A binder for this site had to cover a patch of β-strand surface carrying tryptophans and aliphatic side chains, while also accommodating the aspartate and arginines among them. Burying greasy surface pays, but burying a charge without a partner is expensive. The target was a bacterial SAM-dependent MTase RsmB/NOP-type domain-containing protein, and the binder was a nanobody, numbered here sequentially along its chain. Nothing was measured in the lab: all structures and binding effects were computational predictions.

Target sequence: MDAVWLDAPCTGTGTMSRHPDARWRVSPRRLEVARRQQATLLDAVTAVVRAGGWLVYSTCSLEPEENEAQVEAFLSRHPALVRDRDDLTVWPPDTGSDGGFIAVLRMR

Starting nanobody: QVQLQESGGGLVQAGGSLRLSCAVSGIIFSELNMYWYRQAPGKQRELVAIINPLLTKLYADSAKGRFTISRDNTKNTVYLQMDNLKPEDTAVYYCNARRDDDSYWGQGTQVTVSS

A model of the two together, with the target as the first chain:
């Protein structure tokens, strides 16, 4: 595949602007479940990315464990993948949009 | 019924510019990954550029620096701005829309770059 788009299941901490309810808190257990699901999905989709193709990993989370730390761990397991560009973190803004994270990776 | 319609192709001199459009109907455009491909006579169809719903843009090496993909979700349209055109850019250009496992193609628009 030329590009694989993985919008990963996440804890959703970047969506608090649309969900202002205080119960939208992340427990350590929910975070660990999300982390493991994300790692499993990343490993599984790697096989369908062609040489020279892209893997784009995105979440609606602000948690480092789901975002930059997840990508660093993934790249250490898959040395044929490299960053195509710097990761993008979108903080929950003054108005309008949710926060999130995007990593763009390229298969050598 | 999903329809993709390319437009904006034509004949242009080397060094010139063209802007291709692909209007999409019959599907929620804001959820689509949008692709431009091209196919020159006797050659395999090749990727040119991709844009996703979050405005992440990916370019084939042959297009990087010269072509710009963009989208307007209010007009359900994806664009390819092609600058500094070369004779080797001569091809039929196709837009392609993807959501999950579904894939939809336009009919193509001819771009011819004269030397």
């Amino acid at each position: 595949m030329d590009a694989v788009w993985l919008d990963a299941p996440c804890t959703g901490t970047g969506t608090m602007s649309r969900h202002p309810d205080a119960r939208w808190r992340v427990s350590p257990r929910r975070l660990e479940v999300a982390r493991r699901q994300q790692a499993t999905l990343l490993d599984a989709v790697t096989a369908v990315v062609r040489a020279g193709g892209w893997l784009v990993y995105s979440t609606c989370s602000l948690e480092p464990e789901e975002n930059e730390a997840q990508v660093e761990a993934f790249l250490s397991r898959h040395p044929a993948l490299v960053r195509d560009r710097d990761d993008l973190t979108v903080w929950p803004p003054d108005t309008g949009s949710d926060g999130g994270f995007i990593a763009v990776l390229r298969m050598r | 019924q999903v329809q993709l319609q390319e437009s904006g192709g034509g004949l242009v001199q080397a060094g010139g510019s063209l802007r291709l459009s692909c209007a999409v109907s019959g599907i929620i455009f804001s959820e689509l990954n949008m692709y431009w491909y091209r196919q020159a006579p006797g050659k395999q169809r090749e990727l040119v550029a991709i844009i996703n719903p979050l405005l992440t843009k990916l370019y084939a090496d042959s297009a990087k620096g010269r072509f710009t993909i963009s989208r307007d979700n209010t007009k359900n349209t994806v664009y390819l701005q092609m600058d500094n055109l070369k004779p080797e850019d001569t091809a039929v250009y196709y837009c392609n829309a993807r959501r999950d496992d579904d894939s939809y193609w336009g009919q193509g628009t001819q771009v011819t770059v004269s030397s």

At the start, the binder's N33 in CDR1 and I50, N52, T56 and L58 in CDR2 surrounded target W5. Binder L47 and L58 lay against target W54. Polar links ran from binder Y37 to target D2, from the binder K57 backbone to target R85, and from binder D61 to target R106. Each mutant was a single substitution in the incumbent, the best design up to that point.

The first mutant, T56S, removed a methyl from a threonine resting on target W5. Modeling suggested that the binder lost much of its affinity. It could not be placed reliably on the target, so any explanation is an inference, but the branched shape of threonine probably mattered.

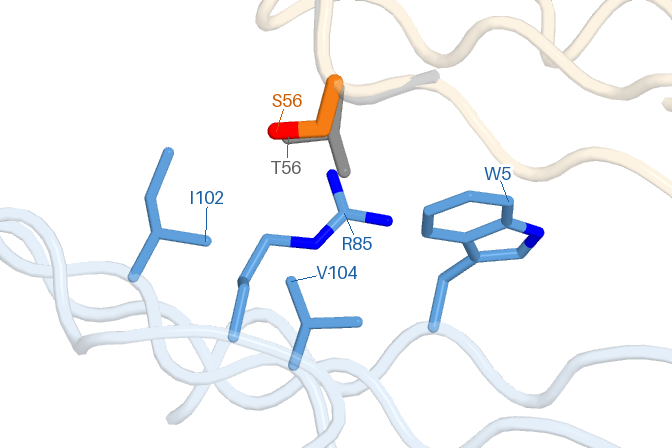
T56S laid onto the earlier pose near target W5, R85, I102 and V104, with the old side chain gray, the new one orange and target residues blue. These views use one predicted model apiece and draw its polar contacts as dashes; only those that persist from model to model count as bonds in the text.

I50F put an aromatic ring in place of another W5 neighbor. Given this substitution, the model expected greatly diminished binding. No dependable pose emerged. Phenylalanine is hydrophobic too, but may have been too bulky for the space beside the indole.

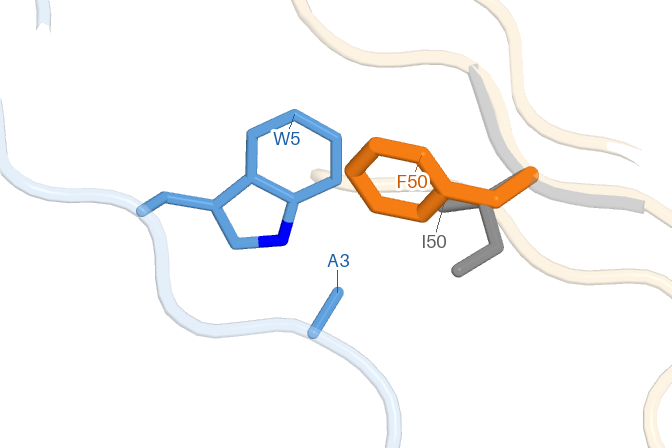
I50F superimposed on the earlier pose, with target A3 and W5.

L58A shortened the leucine that touched both target W5 and W54. In this binder, it sharply reduced predicted binding. The complex became uncertain, plausibly because a methyl could not span the two rings.

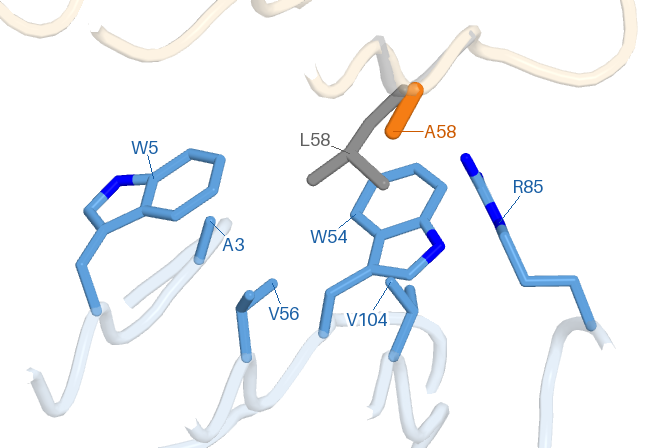
L58A laid onto the earlier pose, with target residues including W5 and W54.

N52W swapped a small amide lying against target W5 for an indole. Introduced into the incumbent, it produced a predicted loss in binding. No convincing arrangement appeared, suggesting that there was little room to stack a second tryptophan here.

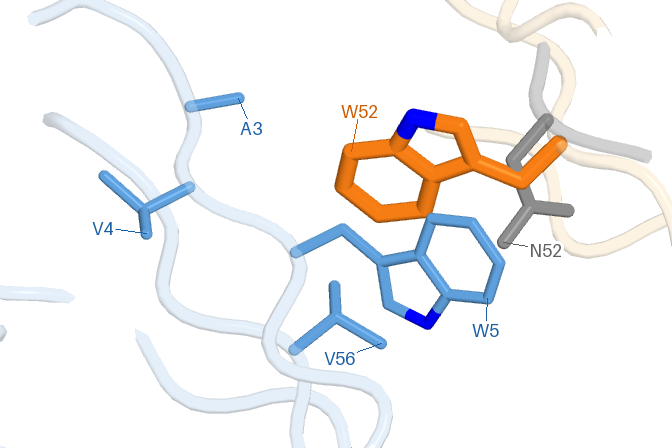
N52W with target A3, V4, W5 and V56.

L58M exchanged the leucine between the target tryptophans for an unbranched chain of similar size. Computed affinity turned out far lower, and the binding mode was unresolved. Leucine's shape apparently contributed something that hydrophobicity alone did not.

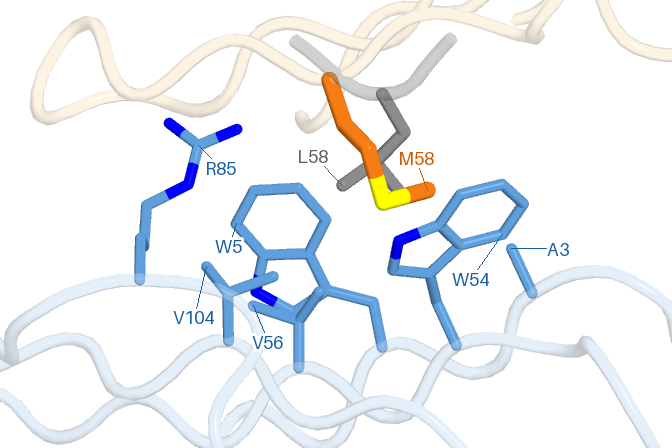
L58M among target A3, W5, W54, V56, R85 and V104.

L58Y offered the same two tryptophans an aromatic partner. This mutant badly underperformed the incumbent in the predictions. With no trustworthy pose to inspect, my guess is that the long, flat ring did not fit where leucine had.

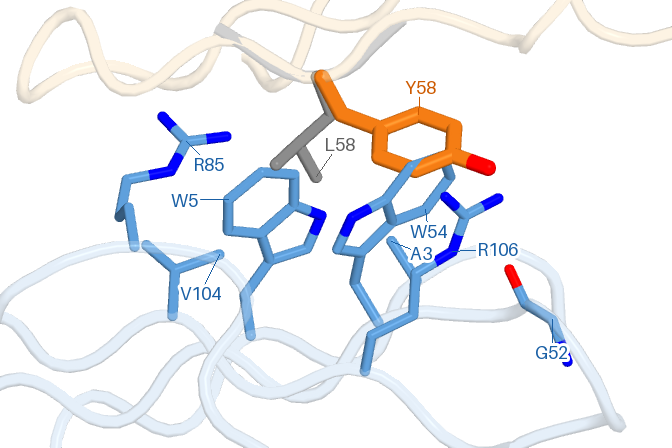
L58Y placed on the earlier pose, with target residues including W5, W54 and R106.

L54E put a charge on a CDR2 leucine that only grazed target I102. Modeling suggested a steep drop in affinity, and the binder found no settled position. A carboxylate would be a poor neighbor for isoleucine, though so light a contact hardly accounted for the size of the effect.

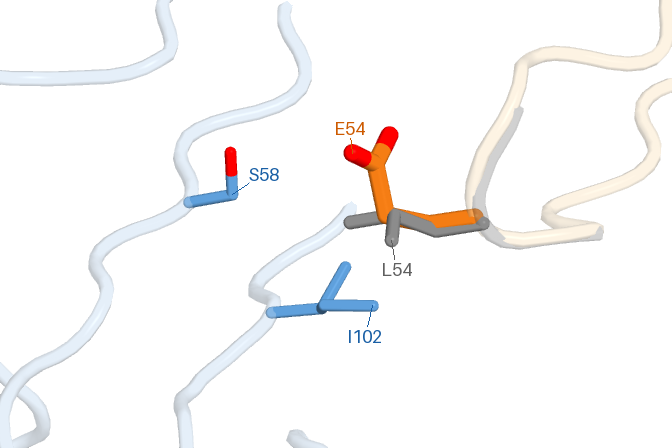
L54E overlaid on the earlier pose, with target S58 and I102.

N52P replaced the asparagine against target W5 with proline. The model expected much weaker binding and offered no reliable complex. Proline lacks a backbone NH and restricts the chain, so it may have distorted CDR2.

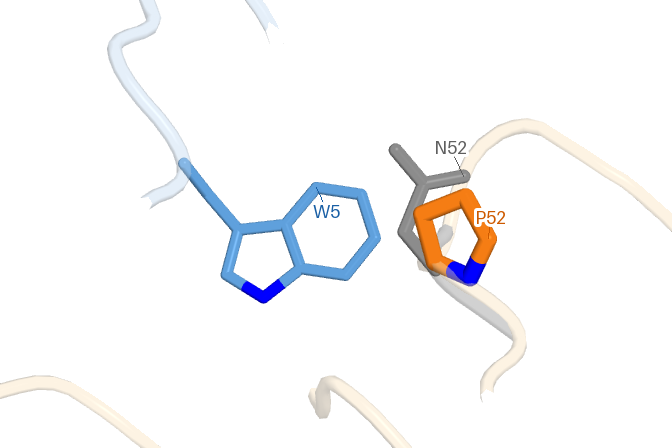
N52P laid onto the earlier pose beside target W5.

L55G stripped the side chain from a CDR2 residue with no consistent target contact. It cut predicted binding severely and left the pose in doubt. Lost contacts could not explain this; glycine may have made the loop too flexible.

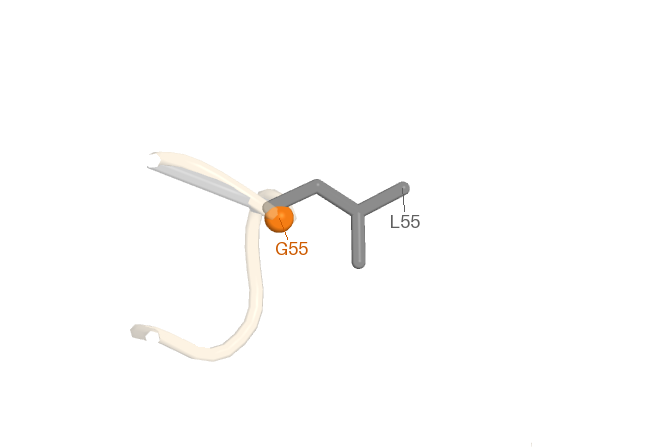
L55G on the earlier pose, with no target residue close enough to draw.

N52R brought a long cation to the asparagine's place beside target W5. It produced a large computed loss, again without a credible pose. Arginine can stack on tryptophan, but the three replacements together suggested that this position needed a compact residue with an ordinary backbone.

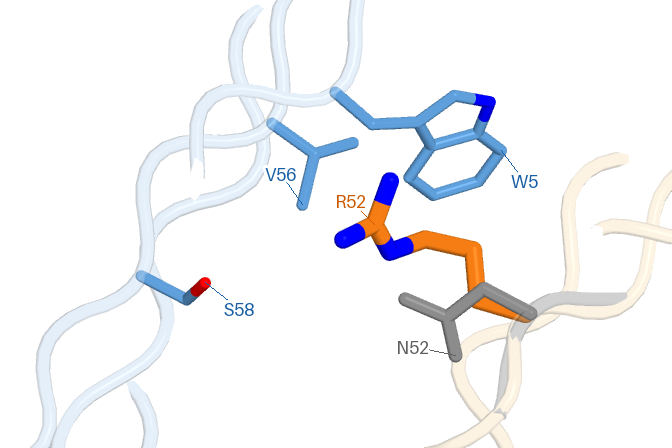
N52R superimposed on the earlier pose, with target W5, V56 and S58.

Y35V shrank a CDR1 tyrosine that brushed target A3 and W5. Predicted affinity came out lower, and the placement was uncertain. The ring may have supported the binding surface more than its light contacts implied.

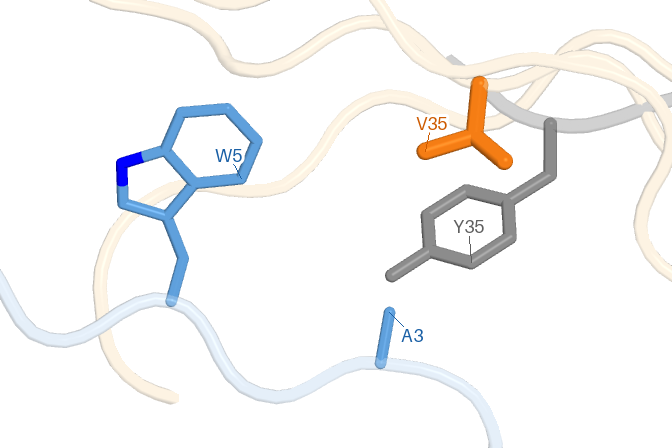
Y35V with target A3 and W5.

Y35R traded that same ring near target A3 and W5 for a positive charge. The mutant fell far behind the incumbent in the modeling. No firm pose showed arginine pairing with target D2, and a flexible, charged chain was probably a poor stand-in for tyrosine.

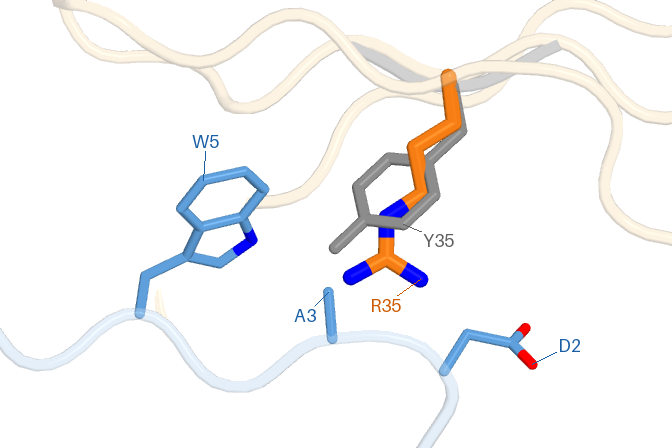
Y35R placed on the earlier pose, with target D2, A3 and W5.

I50Y replaced the isoleucine on target W5 with a phenol. Modeling suggested a major loss of affinity, with no dependable geometry. As with phenylalanine, crowding was the likeliest cause.

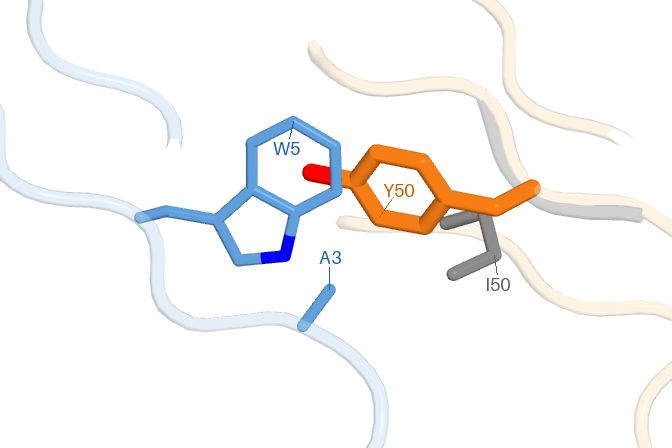
I50Y overlaid on the earlier pose, with target A3 and W5.

Y59F removed the hydroxyl from a CDR2 tyrosine that barely reached target W54. Given this substitution, the model expected improved binding, and the mutant became the incumbent. F59 only skimmed target W54 and R106, so the contacts did not explain the gain.

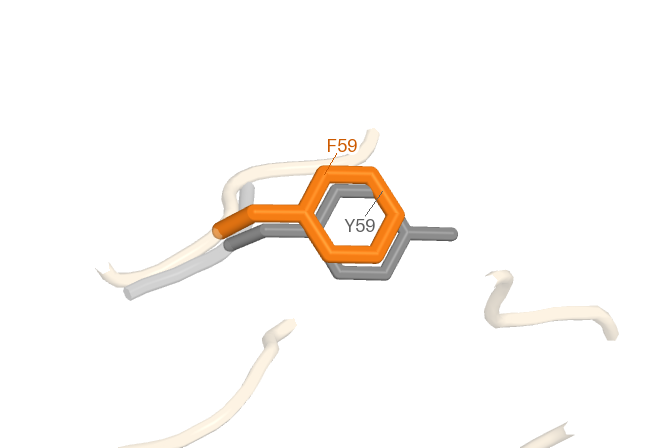
Y59F, with no target residue near enough to be shown.

P53V, added to Y59F, changed a CDR2 proline that made no steady contact with the target. It boosted predicted binding and was carried forward. Valine made no steady contact either, so the benefit was presumably indirect, perhaps through a backbone freed from the proline ring.

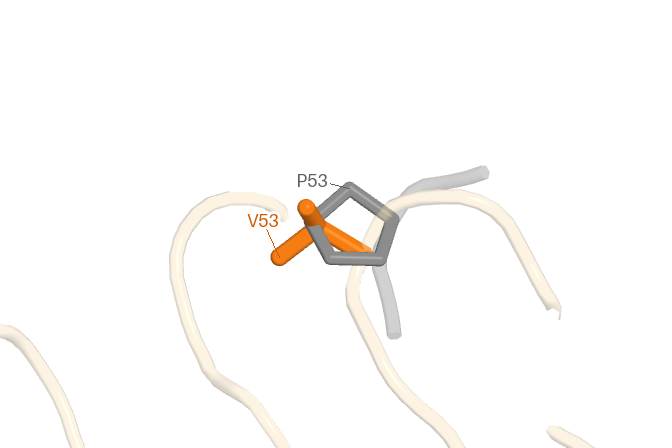
P53V, with no target residue within drawing distance.

Y35M replaced a tyrosine that, in this incumbent, hydrogen-bonded to target W5. It produced a heavy loss in computed binding and no reliable pose. Methionine could not reproduce that bond well, and like valine and arginine it lacked the ring that seemed to suit this position.

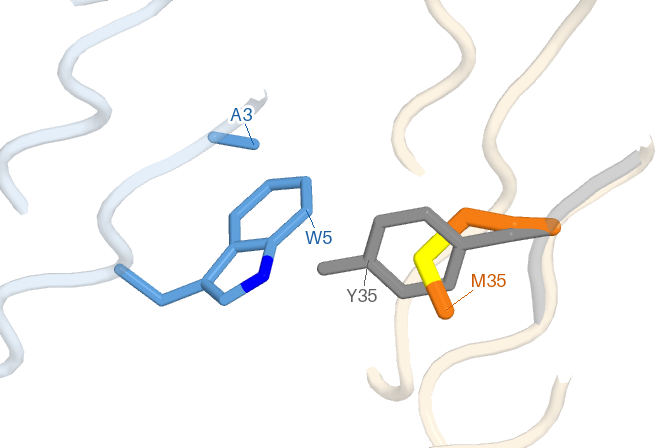
Y35M laid onto the earlier pose, with target A3 and W5.

T56V exchanged a hydroxyl for a methyl on the threonine, which by then lightly touched target R85, I102 and V104. Predicted affinity turned out higher, and the substitution joined Y59F and P53V in the incumbent. The new valine sat against target I102. Read alongside T56S, albeit in a different background, this suggested a preference for a branched, nonpolar side chain.

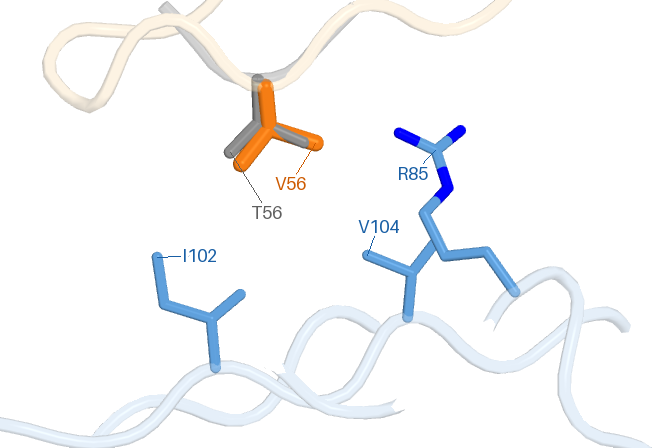
T56V with target R85, I102 and V104.

L58V shortened the leucine on target W5 and W54 while keeping a branch. This mutant underperformed the incumbent in the predictions and was dropped. Valine still touched W54 but no longer W5. Of the residues tried here, leucine apparently had the best combination of reach and shape for both rings.

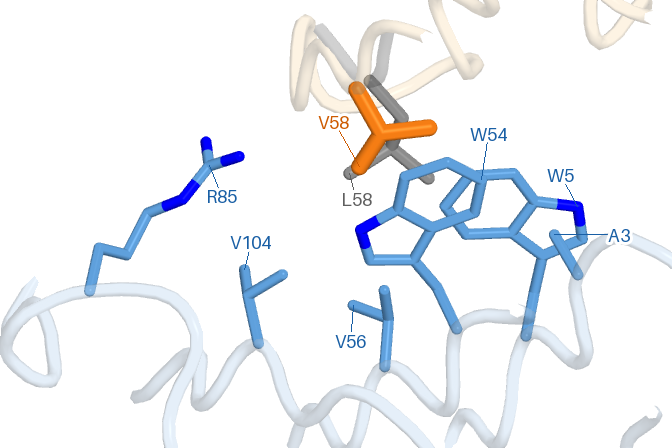
L58V among target A3, W5, W54, V56, R85 and V104.

The best design overall carried P53V, T56V and Y59F. It was predicted to bind far better than the start, although its modeled interface was only moderately confident.

Final nanobody: QVQLQESGGGLVQAGGSLRLSCAVSGIIFSELNMYWYRQAPGKQRELVAIINVLLVKLFADSAKGRFTISRDNTKNTVYLQMDNLKPEDTAVYYCNARRDDDSYWGQGTQVTVSS

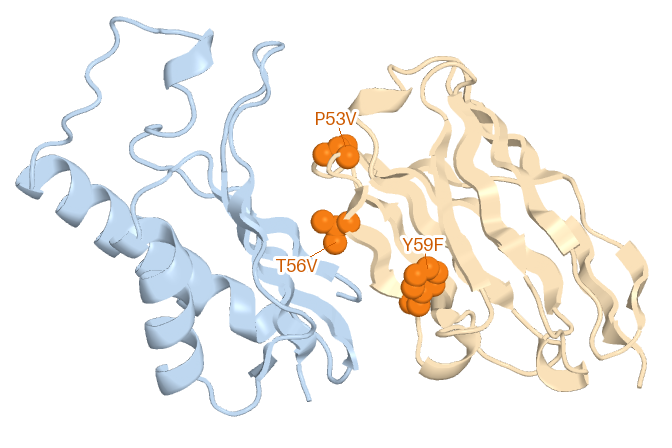
The final complex, target pale blue and binder pale orange, with the side chains that differ from the start as orange spheres.

The predictions favored a close fit around target W5, supplied by binder N33, I50, N52 and L58, with a hydrogen bond from Y35. That meant isoleucine rather than an aromatic at 50, compact asparagine at 52, tyrosine at 35, and leucine at 58 to reach target W54 as well. Target I102 was best served by nonpolar partners, the binder's L54 and V56. Binder L47 against target D2 and W54 persisted, as did the polar links from Y37 to target D2, the K57 backbone to target R85 and D61 to target R106, but none of these was tested by substitution.

Away from the main contacts, the predictions preferred valine at binder position 53, leucine over glycine at 55 and phenylalanine at 59. They disfavored extra bulk beside W5, new charges at binder positions 35, 52 and 54, proline at 52, and smaller side chains at 35, 56 and 58.